A binder for this site on a protein related to a putative glutathione S-transferase from Mycosphaerellaceae had to cover a mostly helical surface crowded with charge. Glutamates and arginines lay beside small nonpolar patches, so burying any part of the surface meant reckoning with polar groups that would otherwise be solvated. All structures and binding effects described here were computed estimates and would require experimental confirmation.

The target sequence was: MSGQAILYDLSHKGPEPNTCWSPNVWKTRLILNYKKIPYTSQFIDHPNIASTLSSLNITPNPSPPPGSSPAPKPSPYTLPAIKLPNGTSLQDSAAIAPKLEETCPEPSLHLETGLHEQVGKLIGGIAMPMLKVIYPAIARNIIKEEYLDSWLAGKEPKLGMSMQEFEASGGESAWKAAEPGFVALKEFLASNKKDKGPFILGSQVCYGDFIIAALLESVRIIGDGLFERFVGYDEQLRELHEACGEWFVDNK

The starting binder, a 119-residue nanobody, was: QVQLQESGGGLVQAGGSLRLSCAASGITSGSYVMAWYRQTPGKQRERIAIILTSGYTDYVDSVKGRFTISRDDAKNTMYLQMNSLIPEDTAVYYCNLYRRGKISYETFWGRGTQVTVSS

This is the structural model for those sequences.
């Protein structure tokens, strides 16, 4: 550990398999790049997440109470995870962001505004209906063939159906179900803008921008025309993603 | 591939003006972002101005009101008009272009041009 943080990220089957594709990991990677925090990436395959993170003594994500909501339950080990130079290791992008802000306050993420929490809810209103399109695209375009059965075994019980059935239940109906989320996000961006800049607040970037940009970059890499259709709902989304571009360059 | 060529650097007296140009060749299609960076010895390269595809511009505080970035997309050329120059503006100035590639973002740099502001 040469005084650098280690970011744990997911490999994929594309032509550059050790580059960031995951929206949750992008949220943390954008912070590191924005703050110019020195780090290296360790790209791992999906089946090795639990063994890798447990070996770091990372506290597992809590289980929901028994008999609670039918919403998908979180895995005990997820990415991003980070090992900091001081030996602290943690997971969950929502926990990592304030830790990085404490460690390196400038340039600020502006977490005091609470905008990132509002964005998280708005993004959930888009991403949840869109899972019927996004998960099948991940299965086809992202997950390495030798790990696809393992990945499906982790996803399909939580979906209550096969990935094929899940995809068939979606398509254009998923896009229609996501439209209110896109409308709400458009209204949110318009109502918070303090000047003509591309970010939520205008010229001042904040962590909420990285949450949006991470989703957009992920669907761009996943492919299937998802990026162009997402930004088609509001051209400000394309401009926000473009404005974050300098922090997308370091994706390894 | 994309190549960037800066011009317009040189020696100028404090209070004077310079105009830097950056010509991009090898651009086939698509949108791209252009920026100016500068670097003084012993310091990290600093982005001082950016211009998005939309025409939106932004500047670091130290150059606001004095420097103006612009672009001519018909010529694939970016400019930096530098007015009211001070000795602290002495640096190597780099043209930068980035755009979305198929998977990763692509970034390109010019060779740099020296600007020296005499007191």
């Amino acid at each position: 550990m040469s005084g650098q943080a280690i970011l744990y990220d997911l490999s994929h089957k594309g032509p550059e398999p050790n580059t960031c594709w995951s929206p949750n990991v992008w949220k943390t990677r954008l912070i590191l790049n924005y703050k110019k925090i020195p780090y290296t990436s360790q790209f791992i395959d999906h089946p090795n997440i639990a063994s890798t993170l447990s070996s770091l003594n990372i506290t597992p994500n809590p289980s929901p109470p028994p008999g609670s909501s039918p919403a998908p339950k979180p895995s005990p080990y997820t990415l991003p995870a980070i090992k900091l130079p001081n030996g602290t290791s943690l997971q969950d992008s929502a926990a990592i962001a304030p830790k990085l802000e404490e460690t390196c306050p400038e340039p600020s993420l502006h977490l005091e505004t609470g905008l990132h929490e509002q964005v998280g809810k708005l993004i959930g209103g888009i991403a949840m209906p869109m899972l019927k399109v996004i998960y099948p695209a991940i299965a086809r375009n992202i997950i390495k063939e030798e790990y696809l059965d393992s990945w499906l075994a982790g996803k399909e019980p939580k979906l209550g159906m096969s990935m094929q059935e899940f995809e068939a239940s979606g398509g254009e109906s998923a896009w229609k179900a996501a439209e209110p989320g896109f409308v709400a996000l458009k209204e949110f961006l318009a109502s918070n803008k303090k000047d003509k800049g591309p970010f939520i607040l205008g010229s001042q970037v904040c962590y909420g921008d990285f949450i949006i940009a991470a989703l957009l970059e992920s669907v761009r890499i996943i492919g299937d025309g998802l990026f162009e259709r997402f930004v088609g709902y509001d051209e400000q989304l394309r401009e926000l993603h473009e404005a974050c571009g300098e922090w997308f360059v370091d994706n390894k | 591939q994309v190549q960037l060529q800066e011009s317009g650097g040189g020696l100028v007296q404090a209070g004077g003006s310079l105009r830097l140009s950056c010509a991009a060749s090898g651009i086939t299609s698509g949108s791209y972002v252009m920026a100016w960076y500068r670097q003084t010895p012993g310091k990290q390269r600093e982005r001082i101005a950016i211009i998005l595809t939309s025409g939106y511009t932004d500047y670091v505080d130290s150059v606001k009101g004095r420097f103006t970035i612009s672009r001519d997309d018909a010529k694939n050329t970016m400019y930096l008009q530098m007015n009211s120059l001070i000795p602290e503006d002495t640096a190597v100035y780099y043209c930068n272009l980035y755009r979305r590639g198929k998977i990763s973002y692509e970034t390109f740099w010019g060779r740099g041009t020296q600007v020296t502001v005499s007191s």

Residues were numbered sequentially along each chain, without an antibody numbering scheme. In the starting model, binder CDR2 lay against the target's K196–P198 loop and the helix bearing E239 and E242, while CDR3 reached target R220 and H241–V249. Binder V33 in CDR1 rested on target E242, and framework R47 formed a salt bridge with target E246. A script chose the mutations, each made in the binder on the running best, initially the starting design.

Carrying Y105W, the binder was predicted to interact with the target more weakly than the running best did. In CDR3, Y105 had hydrogen-bonded to target H241 and packed against H241, G245, F248 and V249. The tryptophan variant could not be placed reliably. Its larger ring and different donor geometry may have fitted this patch poorly.

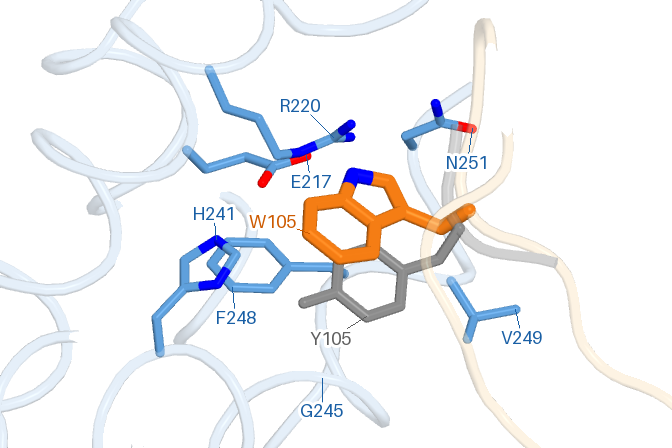
Y105W laid onto the earlier design's pose near target H241, G245, F248 and V249, with the old side chain gray, the new one orange and target residues blue. Dashes in these pictures mark polar contacts in a single prediction; the text goes by what most predictions agree on, which may be fewer bonds.

Following R100Y, the complex showed impaired predicted binding. R100, also in CDR3, had lain against target R220, F227 and H241, close to the like charge of R238. Tyrosine removed that potential repulsion but left the binding mode uncertain, suggesting that the reach and flexibility of arginine outweighed its electrostatic cost.

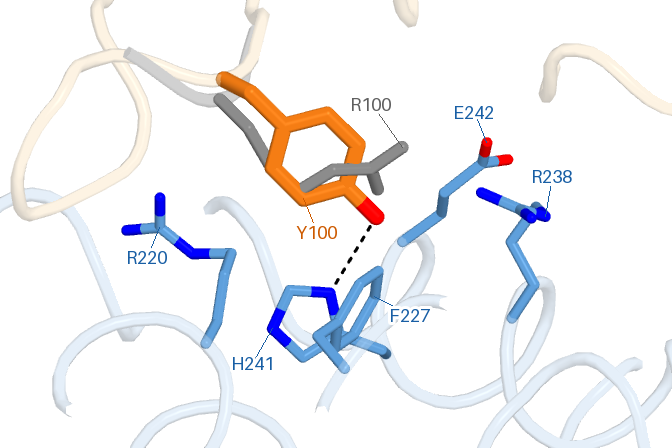
R100Y beside target R220, F227, R238 and H241.

Weaker binding was computed for S54I. The CDR2 serine had hydrogen-bonded to target E239, and no dependable arrangement emerged with isoleucine. Replacing a hydroxyl with a branched hydrocarbon probably left the carboxylate partly shielded from water without a partner.

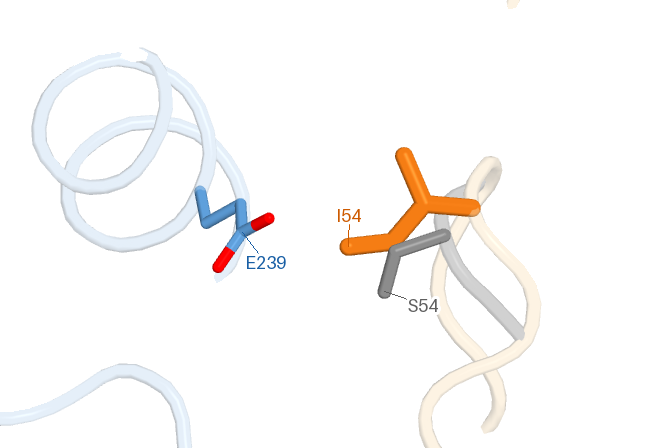
S54I beside target E239.

With R100W, the modelled interaction was weaker than that of the running best. The indole might have extended arginine's packing against target F227 and H241, but the model did not settle on a credible complex. As with tyrosine, a rigid ring appeared to be a poor substitute for a flexible chain.

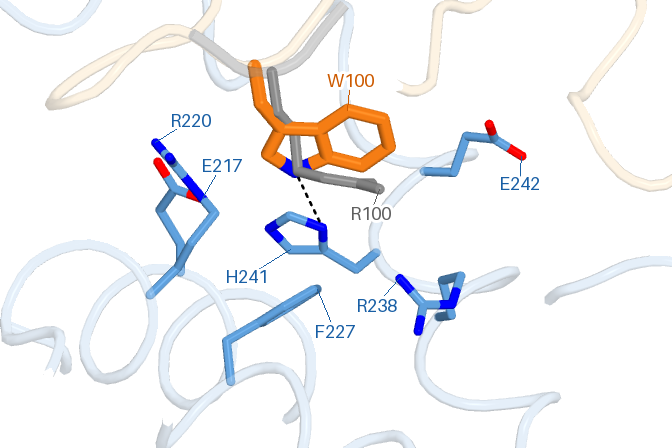
R100W near target R220, F227, R238 and H241.

After Y105A, predicted binding was impaired. Alanine had neither the hydroxyl to bond with target H241 nor the ring to cover G245, F248 and V249, and the binder's position became uncertain. Since a larger and a smaller residue had each fared worse, the patch seemed to suit the particular size and polarity of tyrosine.

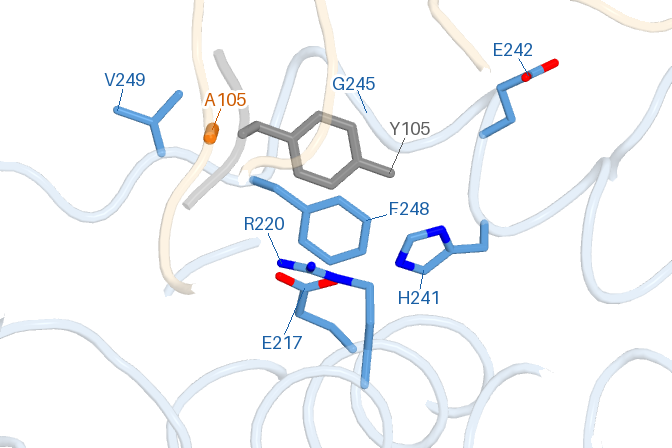
Y105A near target H241, G245, F248 and V249.

The calculation for G101S gave weaker binding. G101 in CDR3 had hydrogen-bonded to target R220 through its backbone, and the serine variant yielded no trustworthy placement. Serine could in principle make the same bond, so the loop may have needed a conformation most accessible to glycine.

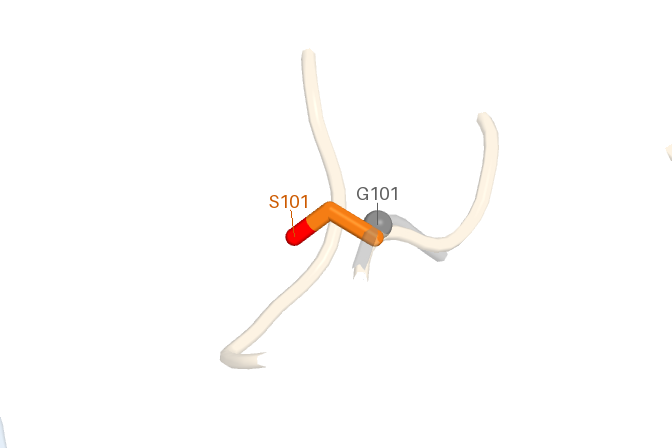
G101S, with no target residue close enough to be drawn.

Carrying Y98L, the binder was predicted to interact far more strongly and became the running best. Y98 in CDR3 had hydrogen-bonded to the backbone of target E242 and packed against G245 and E246, whereas leucine touched only G245. Elsewhere, binder Y105 gained packing and a hydrogen bond with target E217, and binder L52 reached target E242. Binder Y105 lost contact with target G245, as did binder T107 with target V249. The smaller side chain plausibly let neighboring residues settle more favorably against the helices, more than repaying the lost hydrogen bond.

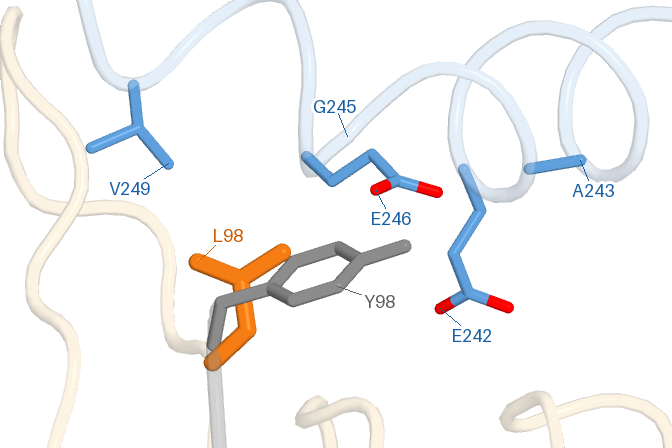
Y98L beside target E242, G245 and E246.

Following T53I on this Y98L background, predicted binding was severely impaired. T53 in CDR2 had hydrogen-bonded to target E242 through its backbone and side chain. Isoleucine kept the β-branch but lacked the hydroxyl, and no well-defined complex resulted. Polar pairing with this glutamate therefore appeared important, although the added bulk may also have contributed.

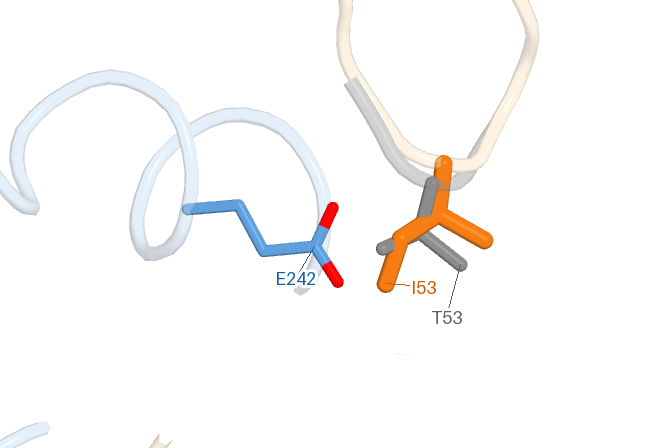
T53I beside target E242.

Much weaker binding was computed for L98E. Leucine had rested on target G245, while the glutamate variant could not be positioned with confidence. A carboxylate here would probably have been costly to desolvate and repelled by target E242 and E246.

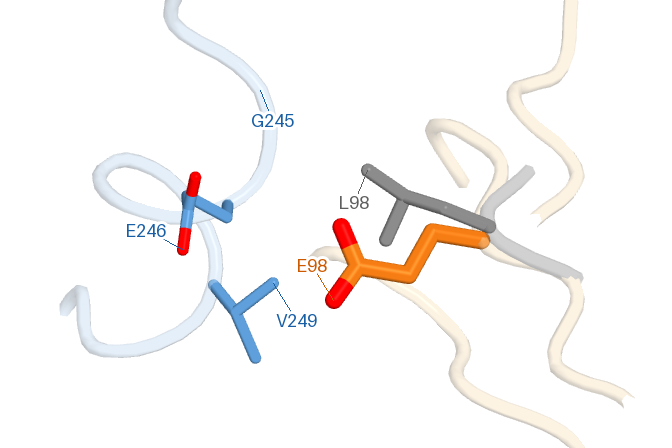
L98E laid onto the earlier design's pose near target G245, E246 and V249.

With S104P, the expected interaction was far weaker than that of the running best. S104 in CDR3 had hydrogen-bonded to target E16 and N251, and with proline the binding geometry was unresolved. Proline removed the hydroxyl and the backbone NH and also restricted the loop, so this variant alone could not separate those effects.

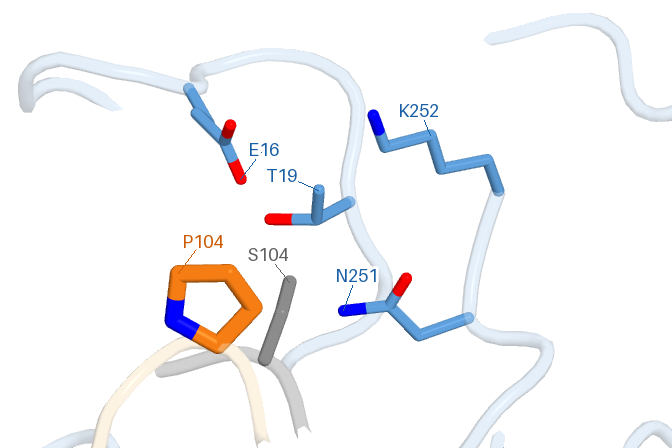
S104P near target E16, T19 and N251.

After G101Y, modelled binding was greatly impaired. Glycine's backbone bond to target R220 disappeared, and tyrosine found no persistent partner. Binder R100 also lost its packing on target F227 and its proximity to R238. Together with G101S, this suggested that a side chain at position 101 disturbed the local loop shape.

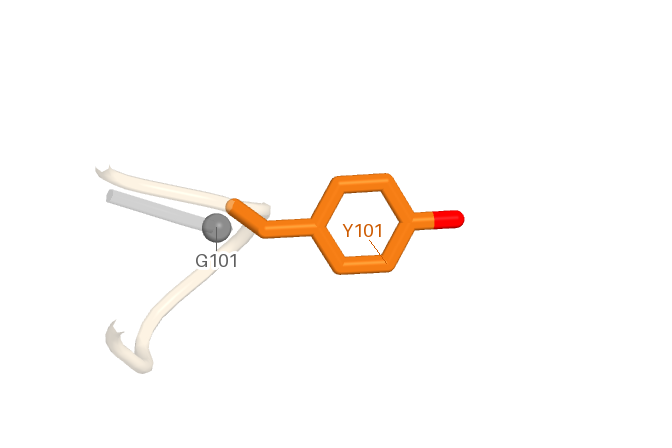
G101Y, with no target residue close enough to be drawn.

Y56E gave much weaker computed binding. The CDR2 tyrosine had covered target G197 and P198 and hydrogen-bonded to S203. Glutamate formed a salt bridge with target K196 but also pressed against the like-charged E239. The binder shifted, its L52 leaving target P198 and A243 and its I103 leaving target E16. The new ion pair apparently could not offset the repulsion and the loss of aromatic packing.

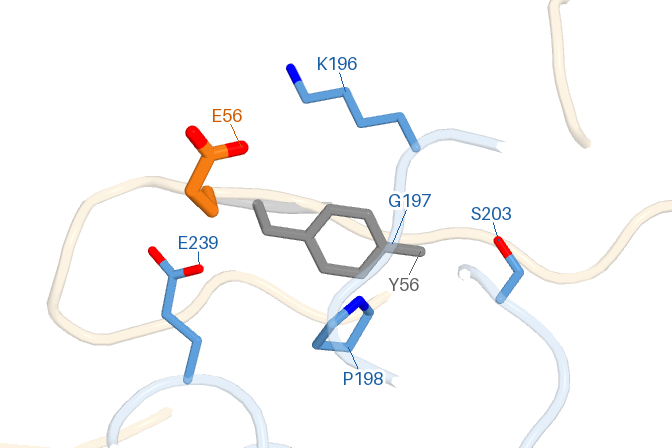
Y56E near target K196, G197, P198, S203 and E239.

Carrying L98I, the binder was predicted to interact far more weakly than the running best. Isoleucine packed against target E246 and V249 instead of G245. The contacts alone did not explain so large a penalty, but branching nearer the backbone may have hindered the close fit that leucine allowed.

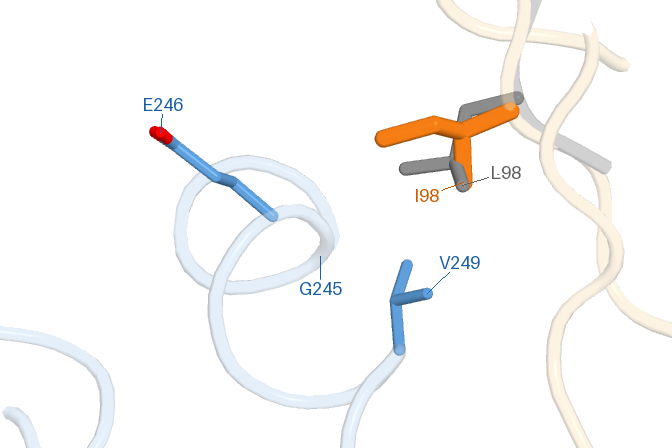
L98I beside target G245, E246 and V249.

Following R100S, the complex showed impaired predicted binding. In the running best, R100 packed against target R220 and F227 and hydrogen-bonded to H241, despite the nearby positive charges of R220 and R238. Serine retained only the R220 packing, and binder Y105 lost its packing on target E217. As with the aromatic replacements, relieving the repulsion apparently did not compensate for losing arginine's long, adaptable chain.

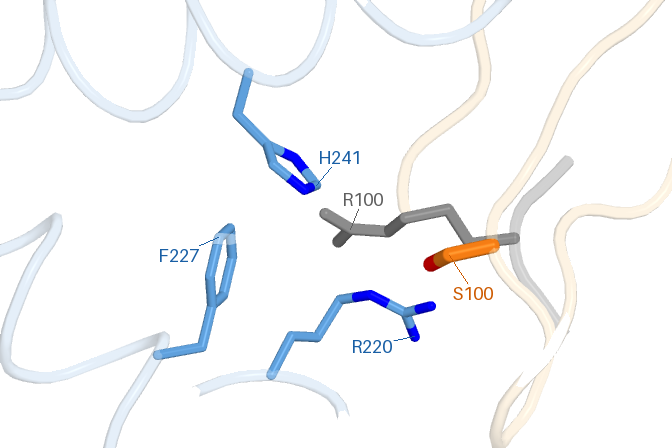
R100S near target R220, F227 and H241.

Tighter binding was computed for S104G, which became the running best. Serine's hydrogen bonds to target E16 and N251 gave way to backbone bonds with E217 and R220. Binder I103 gained packing on target T19 and I221, and binder L98 moved from target G245 to E246. Binder L52 lost contact with target E242, and binder Y56 lost its bond to target S203. Glycine probably let the main chain approach the helix, suggesting that proline's rigidity and missing NH had mattered more than its lack of a hydroxyl.

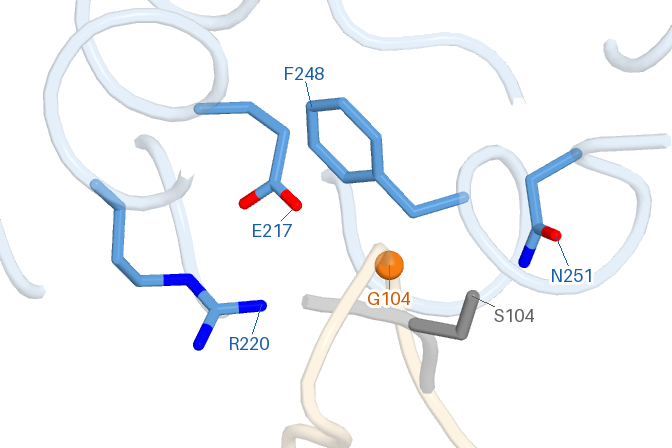
S104G, with the old binder laid onto the new pose, near target E217, R220, F248 and N251.

The best design overall carried Y98L/S104G and was predicted to bind far better than the start, with a confidently modelled interface.

Its sequence was: QVQLQESGGGLVQAGGSLRLSCAASGITSGSYVMAWYRQTPGKQRERIAIILTSGYTDYVDSVKGRFTISRDDAKNTMYLQMNSLIPEDTAVYYCNLLRRGKIGYETFWGRGTQVTVSS

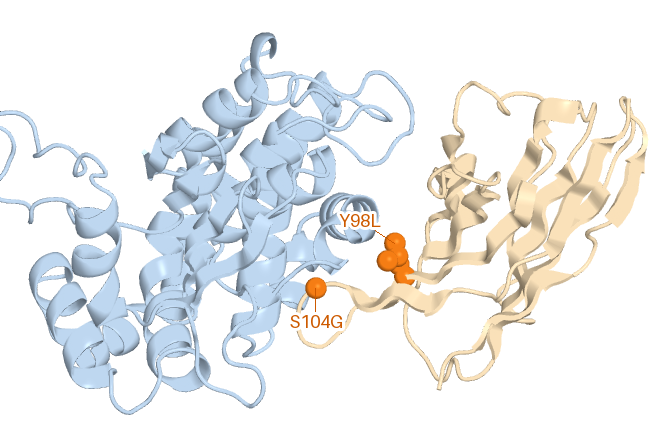
The whole final complex, with the target pale blue, the binder pale orange and the side chains differing from the start as orange spheres.

Overall, the predictions favored a binder whose CDR3 could lie close to the target helices. They favored leucine at binder position 98 beside target G245 and E246, and glycines at 101 and 104 presenting their backbone to target R220 and E217. They also favored a long, flexible arginine at 100 against target R220 and H241, and tyrosine at 105 over target H241, G245 and F248. In CDR2, the preference was for small hydroxyl residues at 53 and 54, facing target E242 and E239, and for tyrosine at 56 over the target's K196–P198 loop. Binder V33, R47, L52, I103 and T107 also contributed contacts but were not varied. The predictions disfavored acidic residues at 56 and 98, isoleucine at 53, 54 or 98, side chains at 101, proline at 104, rings or shortening at 100, and a larger or much smaller residue at 105.